# Side-chain replacements in a nanobody against a heavy-metal-associated domain

The target is a heavy-metal-associated domain-containing protein from Eubacteriales.

Target sequence: MKKKITITGMNCGHCVARVKGIFEENNKVNNVEVMLEGSYVLLDSTLSDEEIVKILGEDYPVVSIEELLA

The site combines helical residues (R18, V19, I22, E24, E25, E51, K54, I55, L56) with loop residues (N26, N27, L47, E58, D59, Y60). The binder is a 123-residue nanobody (VHH).

Starting sequence: QVQLVESGGGLVQAGGSLRLSCAASGRTSSLSAMAWFRQAPGKEREFVAAVTNKGRTYYADSVKGRFTISRDNAKNTVFLQMNSLKPEDTAVYYCAADELVHARFREEDFDYWGQGTQVTVSS

Co-folded model of the target and the binder:
């Protein structure tokens, strides 16, 4: 499933690499793209919304999660 | 469920080495990270080291350069090689595992825990 996850706390270029790396370390993630402009993640995974929120934790609070149609 | 069993603890002189092992059994295919925490008497449990299924390693500043975490993919076993041991490394060492890799390695984020193995470093 592909999702667009809008977050806060991603305030610098280094944060893009950290967020991408965190998701890439998870077994359920197939693909991840992180966009500093607009502060969102495009995620192809089998993660639930609850799991996505837990992964990001307090550092990157989730504003919204949208399921993207094929 | 996942069960974790630690071994390898013991008494060692300062400057010495020990190797801890943690064997995981049960539904281990769901695990994304395994870690070591430790707790000295009267202190809170603290993160020591972690390794992910993709092979990335993480260390607390207090152990960097002295401890090495590794894993045996075939056996779902994680090791902690502890070199140059100091009396302040004395603690119960706990193996922990998690189905997710989080932004931080916090005690409350790990779902599975071993019973602990005592490491005592004498001066």
């Amino acid at each position: 499933m592909k999702k667009k996850i809008t977050i806060t706390g991603m305030n610098c270029g280094h944060c893009v690499a950290r967020v991408k790396g965190i998701f890439e370390e998870n077994n359920k993630v197939n693909n991840v793209e992180v966009m500093l402009e607009g502060s969102y993640v495009l995620l192809d995974s089998t993660l639930s919304d609850e799991e996505i929120v837990k992964i990001l934790g307090e550092d990157y609070p989730v504003v919204s999660i949208e399921e993207l149609l094929a | 469920q996942v069960q974790l069993v630690e071994s390898g603890g013991g008494l060692v002189q300062a400057g010495g080495s020990l190797r801890l092992s943690c064997a995981a059994s049960g539904r281990t295919s769901s695990l994304s990270a395994m870690a070591w925490f430790r707790q000295a008497p009267g202190k809170e449990r603290e993160f020591v080291a972690a390794v992910t299924n993709k092979g990335r390693t993480y260390y607390a500043d207090s152990v960097k350069g002295r401890f090495t975490i590794s894993r045996d993919n075939a056996k779902n076993t994680v090791f902690l090689q502890m070199n140059s041991l100091k009396p302040e490394d004395t603690a119960v060492y706990y193996c922990a595992a998690d189905e997710l890799v989080h932004a931080r390695f916090r005690e409350e984020d790990f779902d599975y825990w071993g019973q602990g193995t005592q490491v005592t470093v004498s001066s």

All structures and outcomes are computed, with effects on binding inferred from modelled complexes rather than measured. Numbering is sequential along each chain and follows no antibody scheme. Residues belong to the binder unless marked as the target's. Each round makes one replacement in the parent sequence, the best design so far.

## 1. V101->P

Proline at CDR3 position 101 gives a far poorer predicted binder. V101 rests against target E25 and N26, and its backbone hydrogen-bonds to the latter. The variant cannot be placed reliably on the target. Proline lacks an amide hydrogen and restricts the backbone, either of which could disrupt this arrangement.

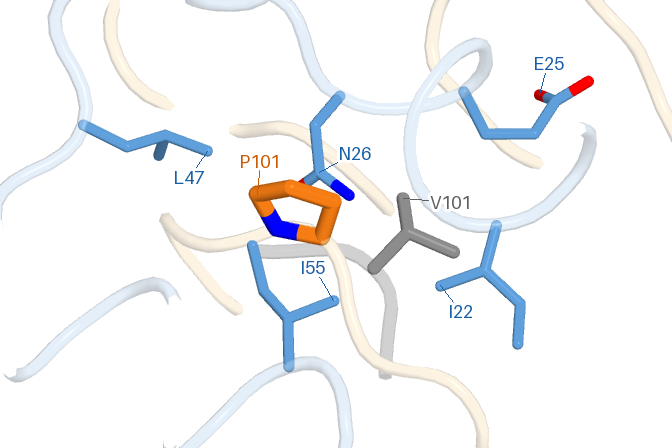
V101->P laid onto the parent's pose, with the old side chain gray, the new one orange, and target I22, E25, N26, L47 and I55 blue. Each close-up shows one of several predicted models, with close polar atoms joined by dashes; the description keeps to bonds found in a majority of the models.

## 2. S29->H

Replacing S29 in CDR1 with histidine leaves predicted binding essentially unchanged, and serine stays. Both residues only graze target N27, so the ring appears to have little to engage.

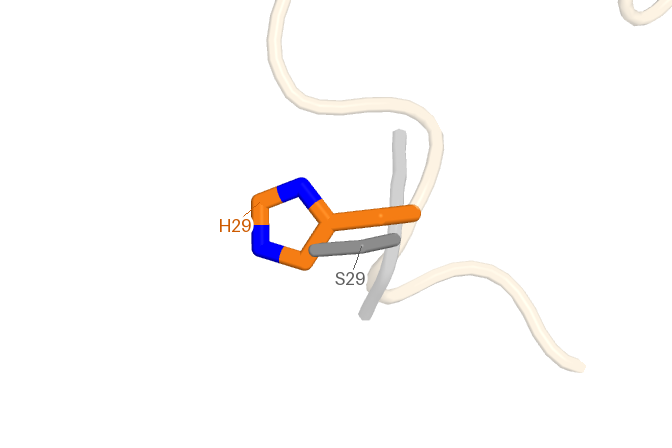
S29->H, with no target residue close enough to draw.

## 3. A103->L

With leucine at CDR3 position 103, the nanobody is predicted to bind more weakly. A103 uses its backbone to hydrogen-bond to target R18 and the backbone of target I55. The variant's pose is uncertain, but leucine's shape may be hard to accommodate while keeping those bonds.

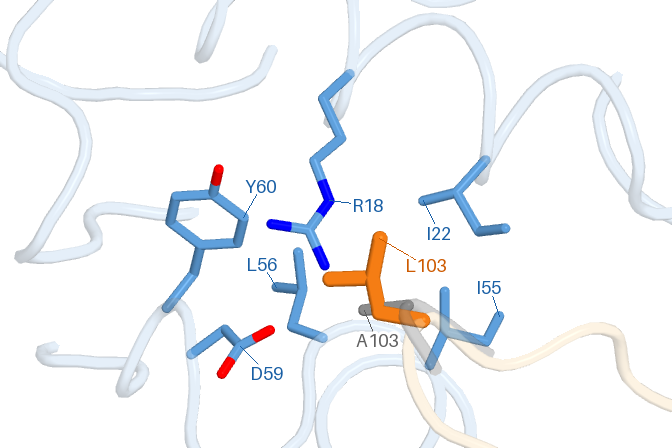
A103->L with target R18, I22, I55, L56, D59 and Y60.

## 4. R104->L

The CDR3 replacement R104->L makes a much poorer predicted binder. R104 lies against target D59 and forms a salt bridge with it, despite the nearby positive charge of target R18. Leucine cannot form that bridge, and no dependable pose emerges. The attraction probably outweighs the repulsion here.

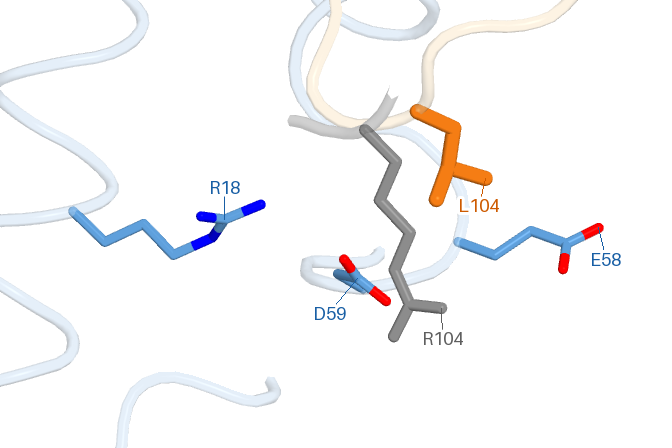
R104->L with target R18, E58 and D59.

## 5. L100->T

Threonine in place of CDR3 residue L100 is predicted to weaken binding greatly. Leucine sits against target E51 and I55, whereas the variant has no well-defined placement. A shorter, partly polar side chain probably cannot cover the same surface.

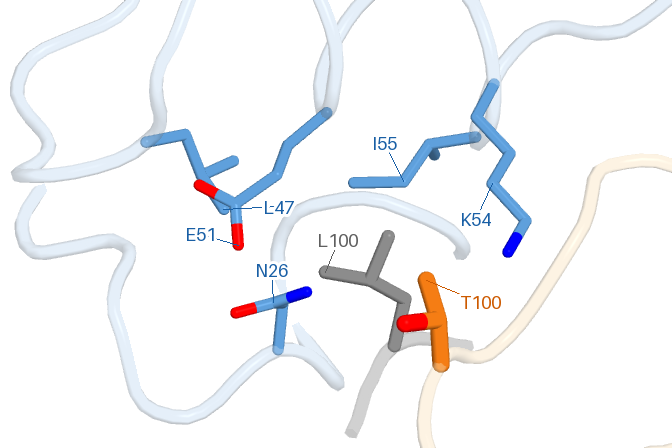
L100->T with target N26, L47, E51, K54 and I55.

## 6. T52->R

In CDR2, T52->R yields a poorer predicted binder. T52 both touches and hydrogen-bonds to target E25. Arginine could in principle pair with that glutamate, but the modelled complex is unreliable. It may be too long for the position, and binder R56 already supplies a salt bridge to the same residue.

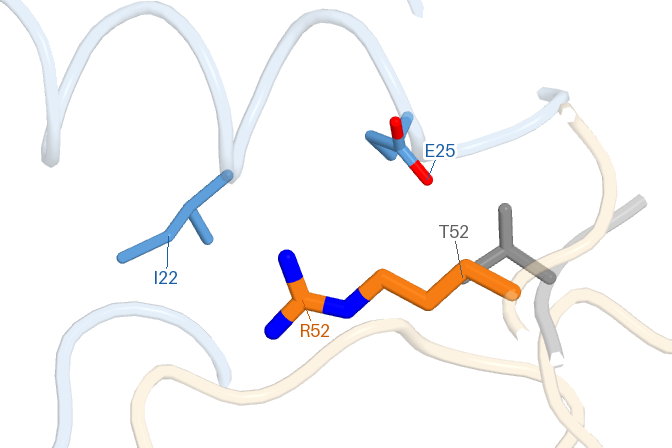
T52->R with target I22 and E25.

## 7. L100->S

The L100->S variant is predicted to bind far more weakly. As with threonine, no trustworthy pose is found. Serine offers even less hydrocarbon to replace leucine's contact with target E51 and I55, which again suggests a need for nonpolar bulk.

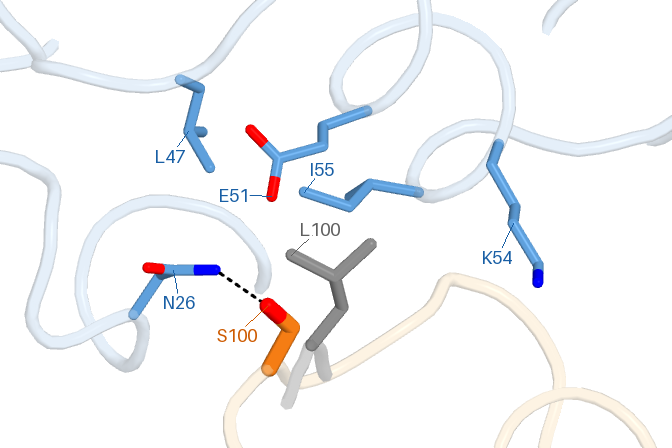
L100->S with target N26, L47, E51, K54 and I55.

## 8. R106->K

Lysine at CDR3 position 106 gives a comparable predicted binder and is not retained. It preserves arginine's salt bridge to target E58, so either cation seems adequate. Nearby, H102 gains contact with target I55 but loses its hydrogen bond to the backbone of target K54.

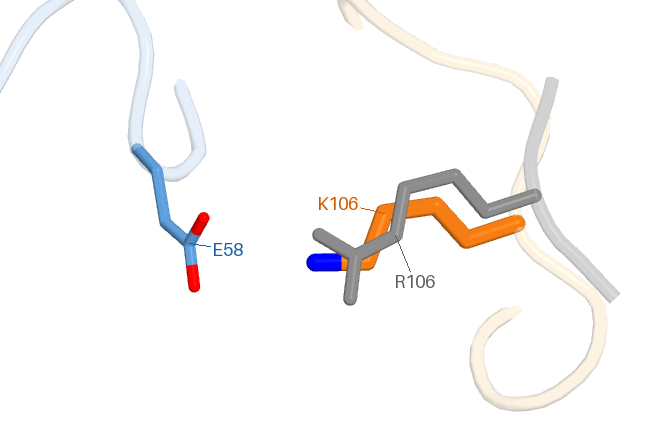
R106->K with target E58.

## 9. S32->H

A far poorer predicted binder results from S32->H in CDR1. Serine hydrogen-bonds to both the backbone and side chain of target N27. The variant's position on the target is unresolved, though a bulky ring could plausibly crowd this close polar contact.

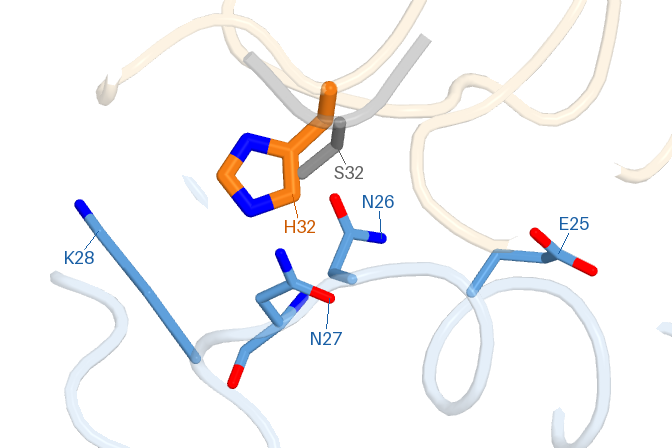
S32->H with target E25, N26, N27 and K28.

## 10. A103->I

The A103->I variant is predicted to bind more tightly and replaces the starting design as the parent sequence. Isoleucine keeps alanine's backbone hydrogen bonds to target R18 and I55, and its side chain nestles among target R18, I22, L56, D59 and Y60. It appears to fill a largely hydrophobic pocket that alanine leaves open. Leucine has the same size yet fares worse than alanine, so the benefit probably depends on shape: isoleucine branches one carbon closer to the backbone.

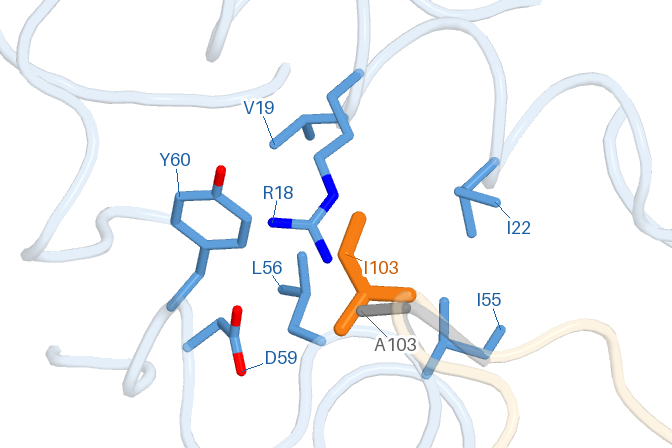
A103->I with target R18, V19, I22, I55, L56, D59 and Y60.

## 11. S32->D

Aspartate at position 32 produces a better predicted binder and is carried forward alongside I103. In the current parent, S32 hydrogen-bonds only to the side chain of target N27. D32 bonds to both its side chain and its backbone and also lies snugly against it, while binder N53 loses a hydrogen bond to that residue. A compact carboxylate may reach the asparagine's donor groups without the crowding suspected for histidine.

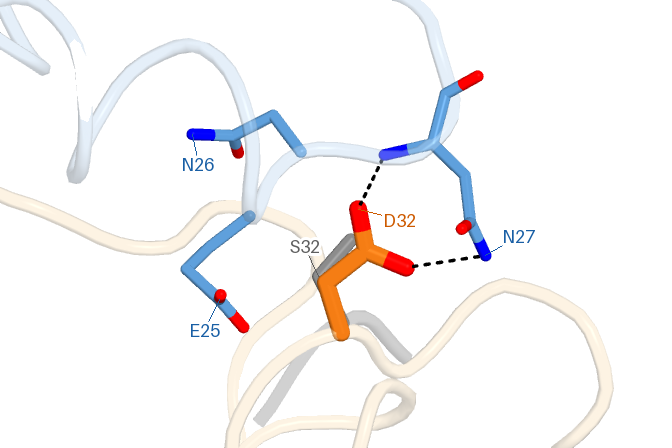
S32->D with target E25, N26 and N27.

## 12. V101->L

With V101->L, the design is predicted to bind much more weakly, so valine remains. Leucine keeps the backbone hydrogen bond to target N26 and the contact with target E25, but its other packing shifts from target N26 to I22. Elsewhere, binder L31, N53 and K54 gain hydrogen bonds to the target's N26–N27 loop, while H102 loses its bond to target K54 and R106 its salt bridge to target E58. The longer side chain may shift the binder at the expense of CDR3, although these mixed changes do not fully explain so large a decline.

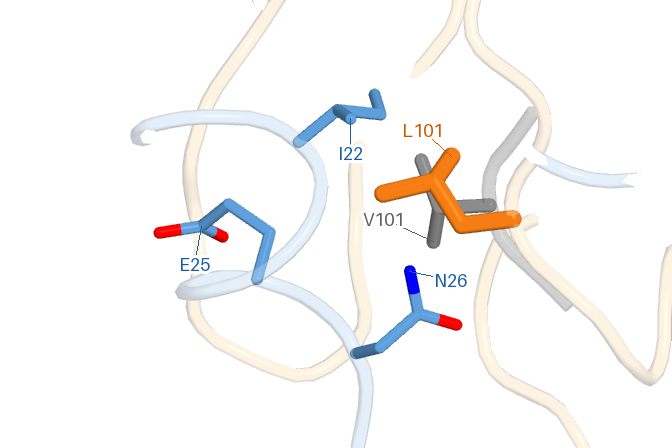
V101->L with target I22, E25 and N26.

## 13. H102->R

Arginine at CDR3 position 102 gives a far better predicted binder, which becomes the parent sequence. H102 contacts target K54 and hydrogen-bonds to its backbone. R102 gives up that bond but lies across both target K54 and I55, and L100 now reaches target K54 too. Arginine's long, flexible chain may improve packing along this helix. No new salt bridge appears, and the contacts only partly account for the size of the gain.

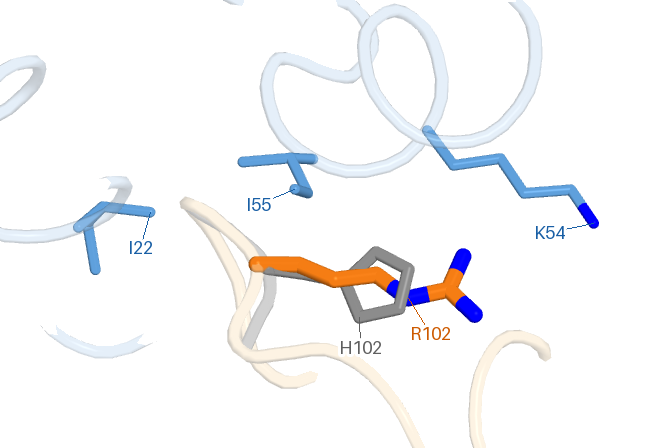
H102->R with target I22, K54 and I55.

## 14. S29->R

The S29->R variant is predicted to bind about as tightly as its parent and is set aside. Serine's glancing contact with target N27 gives way to no consistent contact at all. Together with the histidine result, this suggests that position 29 lies outside the working interface.

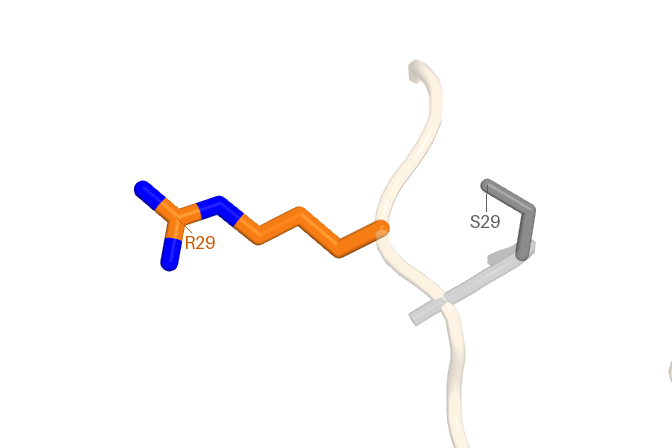
S29->R with the old binder laid onto the new pose and no target residue near enough to draw.

## 15. L100->D

Introducing aspartate at position 100 makes a much poorer predicted binder. L100 by now rests against target E51, K54 and I55, while the variant cannot be positioned with any certainty. Like threonine and serine, aspartate probably sacrifices nonpolar contact, and it may also repel target E51.

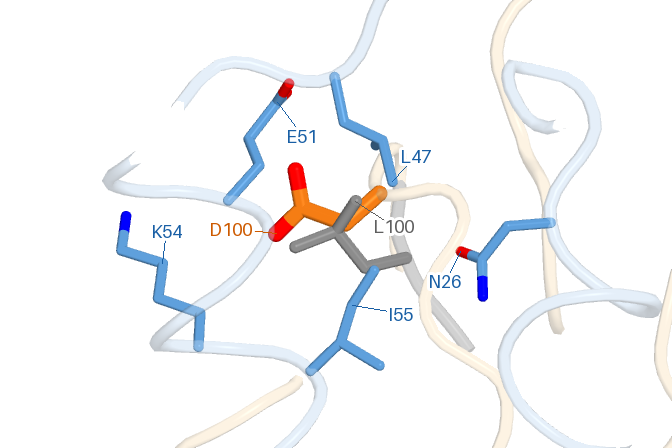
L100->D laid onto the parent's pose, with target N26, L47, E51, K54 and I55.

## 16. Y58->T

After Y58->T in CDR2, the nanobody is predicted to bind more weakly, and tyrosine is kept. Y58 only brushes target I22 and E25, and threonine makes no lasting contact. Elsewhere, V101 loses its packing against target N26, and I103 its hydrogen bond to target R18. Like charges also approach, E99 toward target E51 and R102 toward target K54. The tyrosine may therefore help to position CDR3 indirectly.

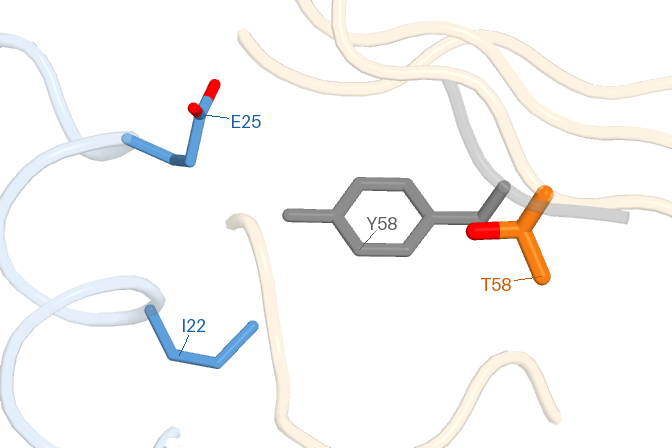
Y58->T with target I22 and E25.

## The resulting design

The best design overall carries S32->D, H102->R and A103->I. It is a far better predicted binder than the starting nanobody, and its interface is modelled with confidence.

Final sequence: QVQLVESGGGLVQAGGSLRLSCAASGRTSSLDAMAWFRQAPGKEREFVAAVTNKGRTYYADSVKGRFTISRDNAKNTVFLQMNSLKPEDTAVYYCAADELVRIRFREEDFDYWGQGTQVTVSS

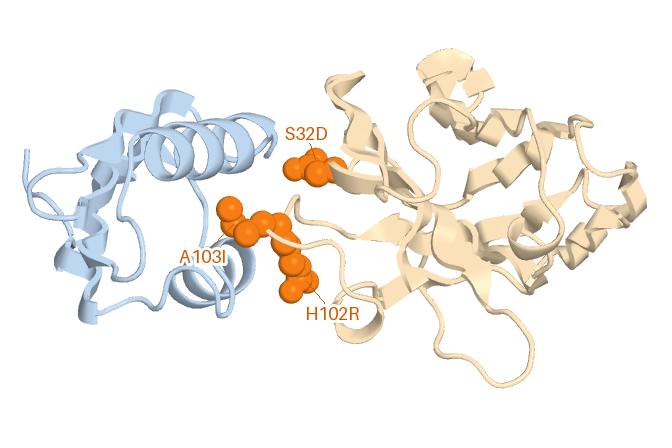
The whole final complex, with the target pale blue, the binder pale orange, and the replaced side chains D32, R102 and I103 as orange spheres.

## What the target asks of a binder

The predictions favor an interface centered on CDR3 positions 100 to 104. They prefer leucine's nonpolar bulk at 100, compact valine at 101, and arginine at 102 lying along target K54 and I55. Position 103 suits isoleucine, which keeps the backbone hydrogen bonds while reaching target I22, L56 and Y60. At 104, a positive side chain pairs with target D59.

Beside this core, the models favor small hydrogen-bonding residues: aspartate at 32 for target N27 and threonine at 52 for target E25. Y58 seems worth preserving despite its slight direct contact. Position 29 tolerates histidine or arginine, and 106 tolerates lysine, without benefit.

The predictions argue against short polar or acidic residues at 100, proline or leucine at 101, leucine at 103 or 104, and the bulk of histidine at 32 or arginine at 52.